Nanobody substitutions against a DUF2190 family protein

The target was a DUF2190 family protein from Alphaproteobacteria, or possibly one domain of it. Its site combined strands and loops rich in small and polar residues.

Target sequence: MKNFIANGETINITAAAAIASGQGVLVGSIFGVAEGAAATGDTAVIRLVGVFSLPKAPSQAWTVGQTIYWDAANSRTTNVLTGNTRIGIATQAVAGGAGDTTGIVRLNGGAT

Starting nanobody (VHH): EVQLVESGGGLVQAGGSLRLSCVASGITVEDYDLAWYRQPPGNERDWVATIFLAYTMYADSVKGRFTVSRDNAKNTLYLQMNSLEPEDTATYYCWDNTNKIWGQGTLVTVSS

Predicted starting complex, target first:
């Protein structure tokens, strides 16, 4: 196979702003989790597939298998479609308490 | 074993400031999903703030007045509380959301 380049589980991007390790990063329609920190202008490696703990909108209940989106304006995951980018599914239920501020998401690895 | 020990509570006048500390053992504060909760007298525990990776989130009632932070070298979580009001009177607890462990609590009393 002469057109194979990589398995596509990670990609390299140029950091538009400083990126912390474990940070969710949206580039156009591609969402990934940074494997390490990167300064502005440096190359960052983001992981496009996997199961991650990510910040979550407070006071929002999740069910297993629910479609999850990235809210770039607030830098957190949400179950609300409008204005947000689809990134995967919830793998664990979350009660909708005010302090339920993280959730477990399997990233779909695709542009959506 | 995971242990969380809060300190820094006390009596303070309205408008004053306090900094609470939560010293962790058995975990690293850098890597874990950690939060502050508070329990007003005769009431249930309420979420105050979360720190997870590079992300911080605050309850609406404390936003702009309270700041959560950590010192990785001292393995300590902090809550800086400014512009304190009598309604902030509560026992404040450190919470490890990863291991589901509570600290012992530290009492904050805000007098008018």
């Amino acid at each position: 196979m002469k057109n194979f380049i990589a398995n596509g589980e990670t990609i390299n991007i140029t950091a538009a702003a400083a990126i912390a390790s474990g940070q969710g990063v949206l580039v156009g329609s591609i969402f990934g989790v940074a494997e390490g920190a990167a300064a502005t202008g440096d190359t960052a490696v983001i992981r496009l597939v996997g199961v991650f703990s990510l910040p979550k909108a407070p006071s929002q209940a999740w069910t297993v298998g629910q479609t999850i989106y990235w809210d770039a304006a607030n830098s957190r995951t949400t179950n609300v479609l409008t204005g947000n980018t689809r990134i995967g599914i919830a793998t664990q239920a979350v009660a909708g308490g005010a302090g339920d501020t993280t959730g477990i998401v399997r990233l779909n690895g695709g542009a959506t | 074993e995971v242990q969380l020990v809060e300190s820094g509570g006390g009596l303070v006048q309205a408008g004053g400031s306090l900094r609470l500390s939560c010293v962790a053992s058995g975990i690293t504060v850098e890597d874990y999903d950690l939060a502050w909760y508070r329990q007003p007298p005769g009431n249930e525990r309420d979420w105050v703030a979360t720190i997870f990776l590079a992300y911080t989130m605050y309850a609406d009632s404390v936003k702009g007045r309270f700041t959560v932070s950590r010192d990785n070298a001292k393995n300590t979580l902090y809550l800086q509380m400014n512009s304190l009001e009598p309604e902030d009177t509560a026992t404040y607890y450190c919470w490890d959301n990863t291991n589901k462990i509570w600290g012992q609590g530290t009492l904050v009393t805000v007098s008018s």

All structures and binding outcomes here were predicted by a model rather than measured. Numbering runs sequentially along each chain, not by an antibody scheme, and every substitution was in the binder.

Mutant 1. D33E and Y55N were made together. Binder Asp33, in CDR1, had hydrogen-bonded to target Thr102, while Tyr55, in CDR2, lay against target Gln23, Pro55, Trp70 and Ser75 and bonded to the Gly24 backbone. Predicted binding was greatly reduced. No reliable pose emerged, and neither substitution could be blamed alone.

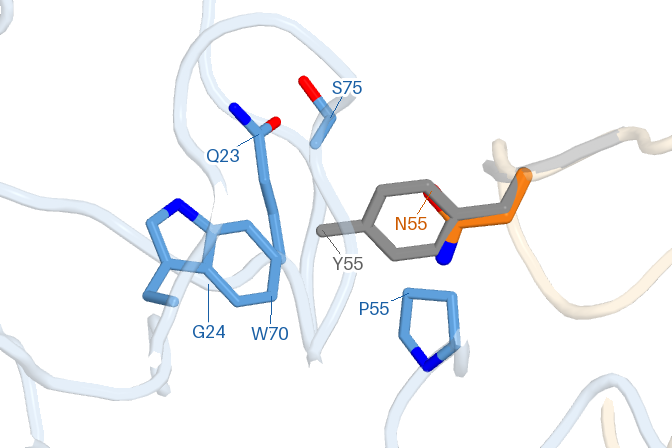
Y55N overlaid on the earlier pose near target Gln23, Gly24 and Trp70, with the old side chain gray, the new orange and target residues blue. The close-ups each come from a single predicted structure, whose polar contacts are dashed; the text goes by what most predictions agree on, which may be fewer bonds.

Mutant 2. F52L replaced a CDR2 ring that rested on target Ser53, Leu54, Pro55 and Thr102. The mutant was predicted to bind more weakly. Its placement was uncertain, but leucine may have covered this patch less well than a flat ring.

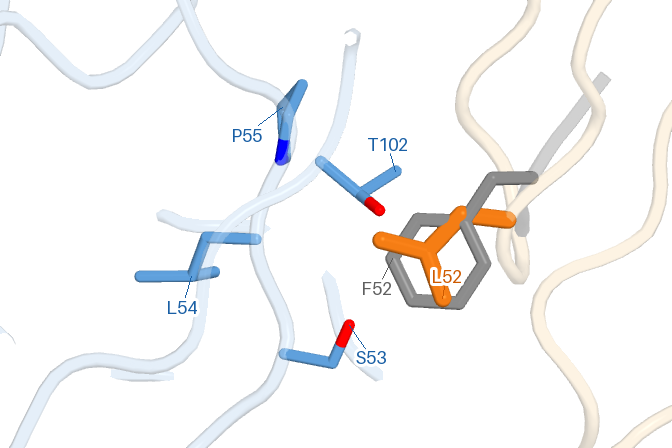
F52L beside target Ser53, Leu54, Pro55 and Thr102.

Mutant 3. Y55M exchanged the tyrosine that reached target Trp70 and the Gly24 backbone. By the model, binding became much less likely. The complex was poorly defined; methionine kept hydrophobic bulk, so the missing hydroxyl may have mattered.

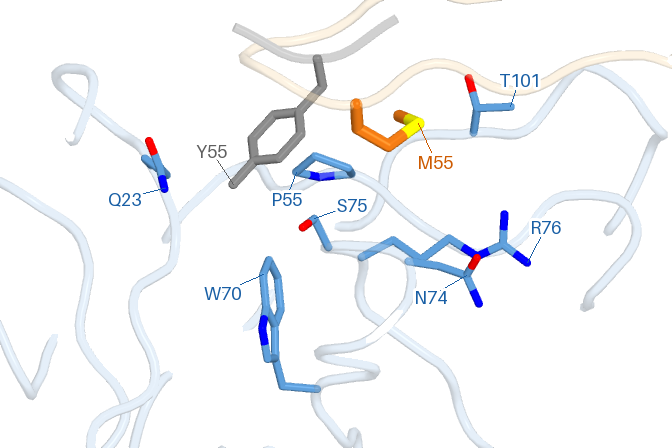
Y55M among target Gln23, Pro55, Trp70 and Ser75.

Mutant 4. F52G removed the ring over target Ser53 to Pro55, and M57A shortened a CDR2 methionine touching target Pro55, Pro58 and Thr101. Predicted binding fell sharply. No dependable pose remained, plausibly because so much nonpolar surface went at once.

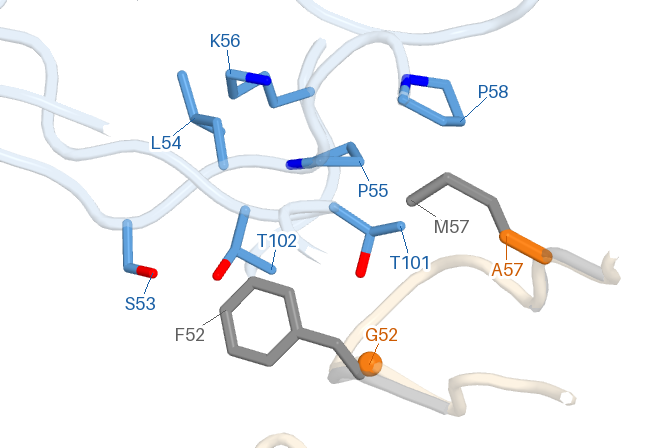
F52G and M57A overlaid on the earlier pose near target Ser53, Pro55 and Pro58.

Mutant 5. M57L altered only the methionine against target Pro55, Pro58 and Thr101. Much weaker binding was predicted. The model could not place the binder reliably; perhaps branched leucine fitted poorly where a slender, flexible chain had lain.

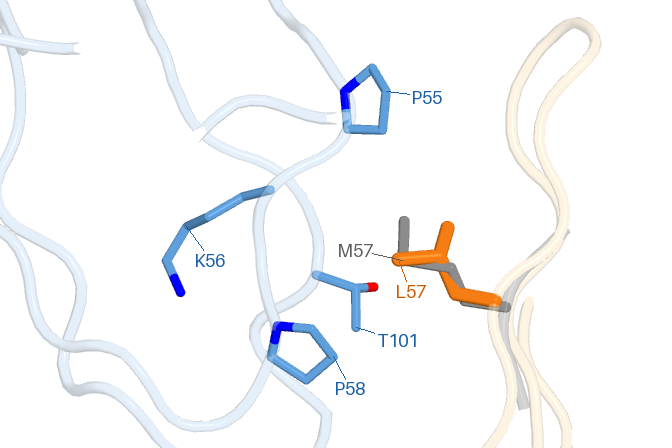
M57L near target Pro55, Pro58 and Thr101.

Mutant 6. D33T changed the residue bonded to target Thr102, and Y55W enlarged the ring beside target Pro55 and Trp70. The pair greatly reduced predicted binding. Without a trustworthy pose, crowding by tryptophan was only a guess, inseparable from any effect of threonine.

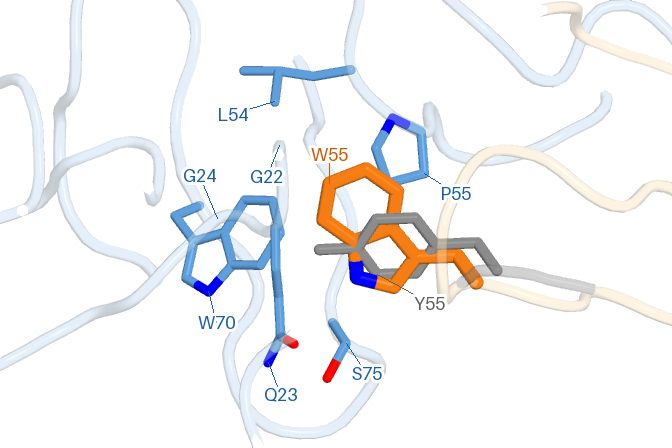
Y55W among target Gln23, Pro55, Trp70 and Ser75.

Mutant 7. L53H replaced the CDR2 leucine lying on target Gly22. The model rated this mutant less likely to bind. Histidine made no consistent target contact, suggesting that an aliphatic group better suited the exposed backbone at the glycine.

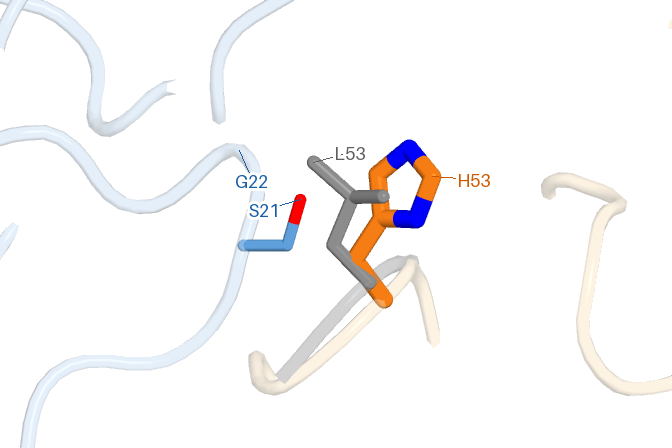
L53H beside target Ser21 and Gly22.

Mutant 8. A54L enlarged a CDR2 alanine that only grazed target Ala20, while M57F replaced the methionine on target Pro55, Pro58 and Thr101. Binding was predicted to be far weaker. The pose was unresolved, and either bulkier side chain might have fitted badly.

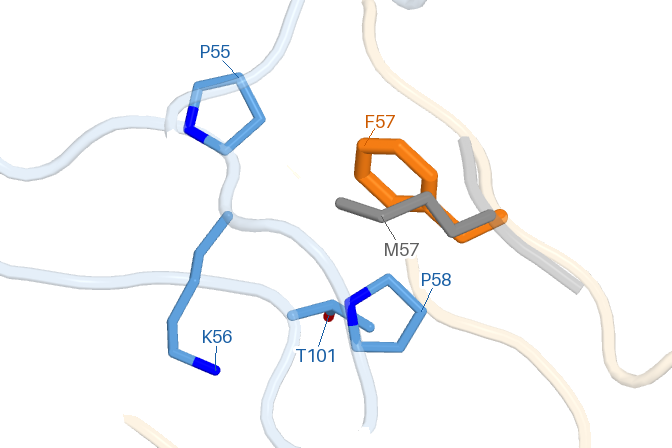
M57F near target Pro55, Pro58 and Thr101.

Mutant 9. D33S swapped out the aspartate bonded to target Thr102. Predicted binding was essentially unchanged, and the starting design remained the running best. Serine kept the hydrogen bond, so the negative charge appeared dispensable.

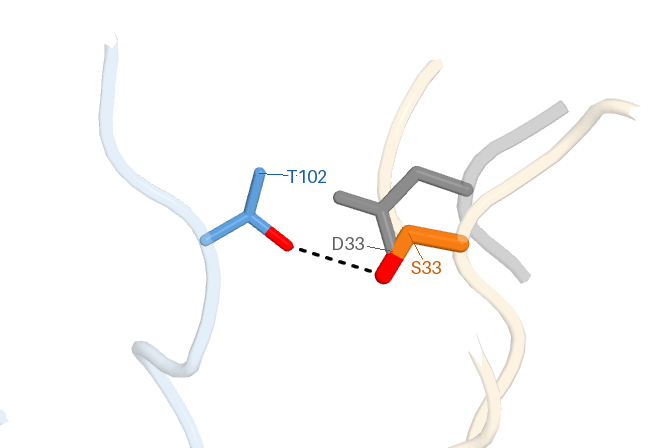
D33S beside target Thr102.

Mutant 10. F52L and L53K changed the ring on target Ser53, Leu54, Pro55 and Thr102 and the leucine on target Gly22. Predicted binding was reduced. Binder Leu52 retained only Pro55 and Thr102, and Lys53 found no lasting partner. Binder Asp33 also lost its bond to target Thr102, and Met57 its contact with target Pro58, suggesting a wider loosening.

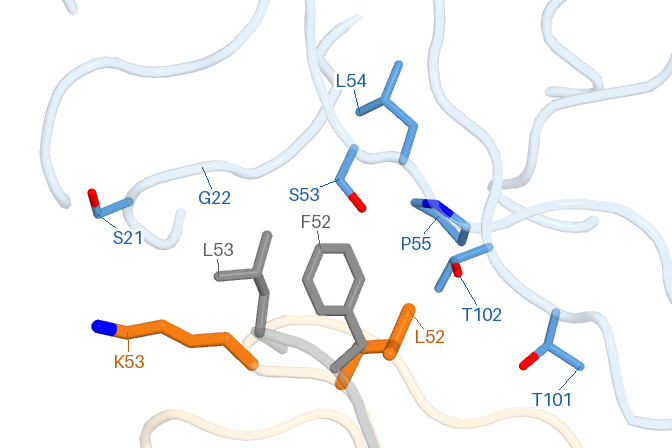
F52L and L53K near target Gly22, Ser53, Pro55 and Thr102.

Mutant 11. Y55F took the hydroxyl from the tyrosine bonded to the target's Gly24 backbone. The model predicted weaker binding. Although the pose was unreliable, the result suggested that the hydroxyl contributed something the ring alone could not.

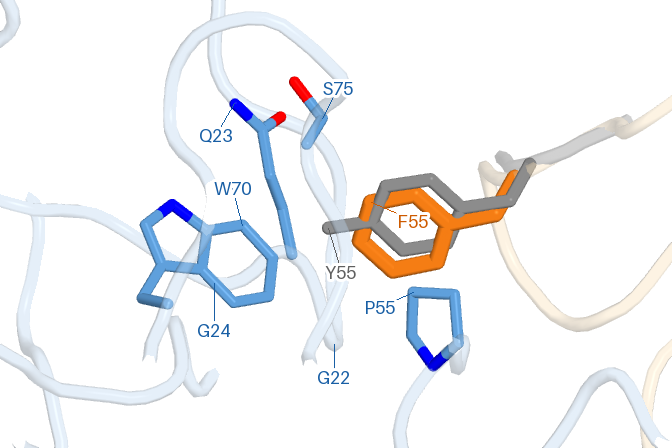
Y55F among target Gly24, Pro55 and Trp70.

Mutant 12. A54I replaced the alanine that scarcely reached target Ala20. Predicted binding was improved, and this became the running best. Binder Ile54 settled against target Ala20 and Gln23, while binder Tyr55 gave up its Gln23 contact. The larger side chain probably filled space that alanine had left open.

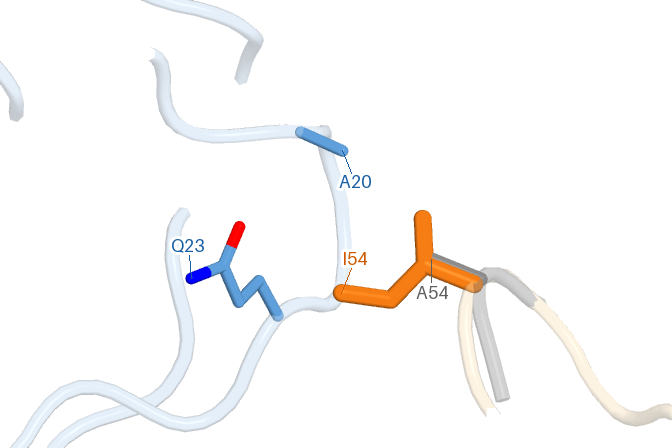
A54I beside target Ala20 and Gln23.

Mutant 13. Y55E replaced the tyrosine, which now touched target Pro55 and Trp70 and still bonded to the Gly24 backbone. This mutant was far less likely to bind, by the model. No clear pose formed; burying a charge against proline and tryptophan was probably costly.

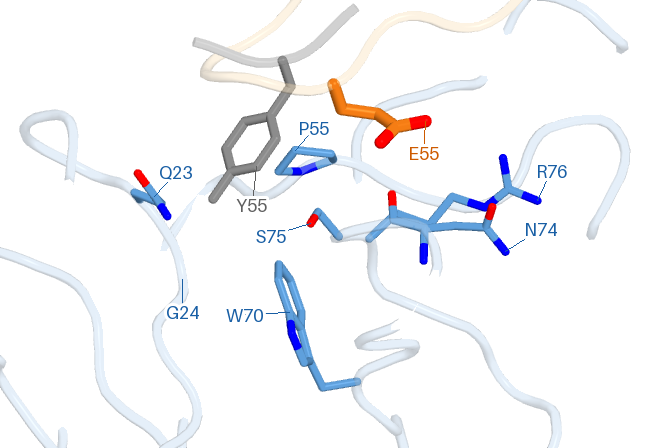
Y55E among target Gly24, Pro55 and Trp70.

Mutant 14. T50I changed a CDR2 threonine that touched and hydrogen-bonded to target Thr101, and F52D replaced the ring on target Ser53, Leu54 and Thr102. Predicted binding dropped steeply. The binder had no settled position, and the lost hydroxyl, lost ring or new charge could each have contributed.

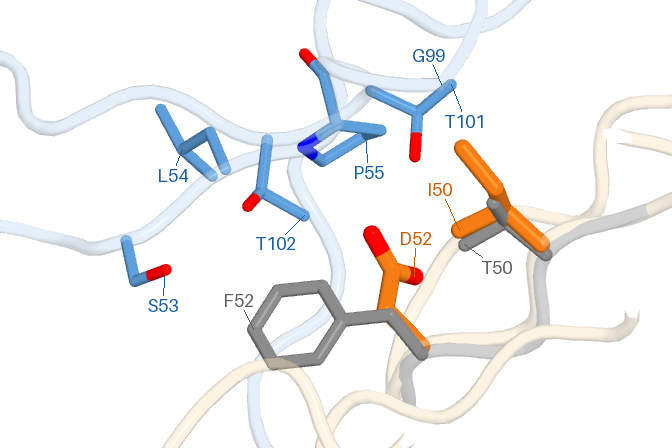
T50I and F52D overlaid on the earlier pose near target Leu54, Thr101 and Thr102.

Mutant 15. Y55T put a small residue in place of the tyrosine contacting target Gly24, Pro55 and Trp70. The mutant was predicted to bind more tightly and became the running best, retaining Ile54. Binder Thr55 touched target Pro55 and hydrogen-bonded to the Ser75 backbone. Binder Phe52 and Leu53 gained contact with target Pro55, and Ile54 with target Ser75. A short side chain that still offered a hydroxyl may have let the loop sit closer.

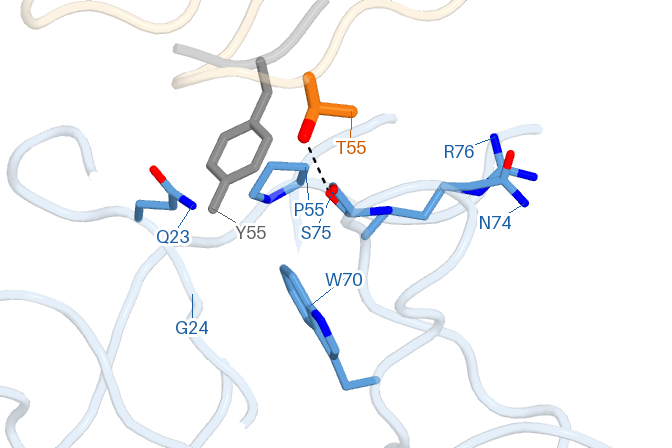
Y55T among target Gly24, Pro55, Trp70 and Ser75.

Mutant 16. I54G removed the side chain resting on target Gln23 and Ser75. A large reduction in predicted binding followed. The model gave no firm pose; glycine presumably sacrificed that packing and may have slackened the loop.

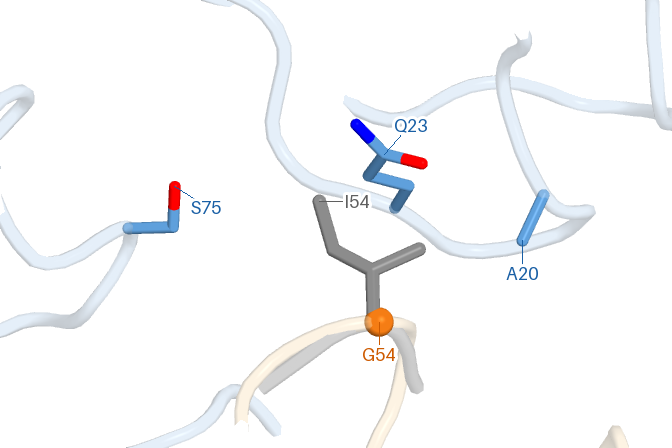
I54G near target Ala20, Gln23 and Ser75.

Mutant 17. D33N altered the aspartate bonded to target Thr102, and F52Y the ring on target Ser53, Leu54, Pro55 and Thr102. Together they improved predicted binding, and both joined the running best. Binder Asn33 hydrogen-bonded to target Thr101 and Thr102. Binder Tyr52 still covered target Ser53 to Pro55 and bonded to both the side chain and backbone of Ser53. The added bonds probably helped, though neither substitution was tested alone.

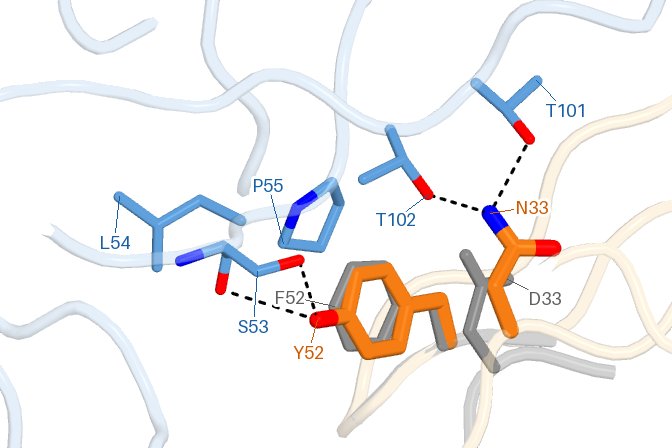
D33N and F52Y near target Ser53, Thr101 and Thr102.

Mutant 18. T50L and Y52I replaced the residues hydrogen-bonded to target Thr101 and Ser53, respectively. The model predicted much weaker binding. No convincing pose was found, possibly because neither aliphatic side chain could supply those bonds.

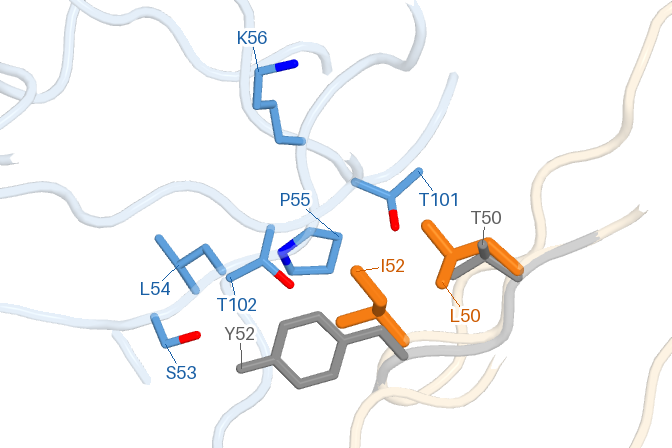
T50L and Y52I overlaid on the earlier pose near target Ser53, Pro55 and Thr101.

The overall best was mutant 17, carrying D33N, F52Y, A54I and Y55T. Its interface was modelled with confidence, and its predicted binding was greatly improved over the start.

Final sequence: EVQLVESGGGLVQAGGSLRLSCVASGITVEDYNLAWYRQPPGNERDWVATIYLITTMYADSVKGRFTVSRDNAKNTLYLQMNSLEPEDTATYYCWDNTNKIWGQGTLVTVSS

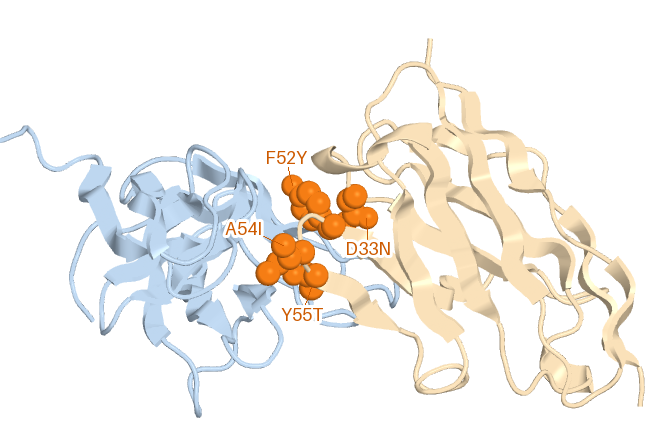
The final complex, with the target pale blue, the binder pale orange and side chains differing from the start as orange spheres.

The predictions favored a CDR2 fitted closely around target Pro55 and edged with hydrogen bonds. In the binder, that meant an aromatic ring at 52, leucine at 53 against target Gly22, isoleucine at 54 against target Gln23, and flexible methionine at 57. Binder position 55 did best with a hydroxyl-bearing residue bonded to target backbone, threonine surpassing tyrosine once Ile54 was present. Position 33 suited a small polar partner for target Thr102, with asparagine favored in combination with Tyr52. Binder Thr50 bonded to target Thr101 but was never varied alone, and framework Trp47, never varied, covered target Pro58, Ala98, Gly99 and Thr101.

The predictions disfavored losing the ring at binder position 52, histidine at 53, glycine at 54, methionine, phenylalanine or glutamate at 55, and leucine at 57.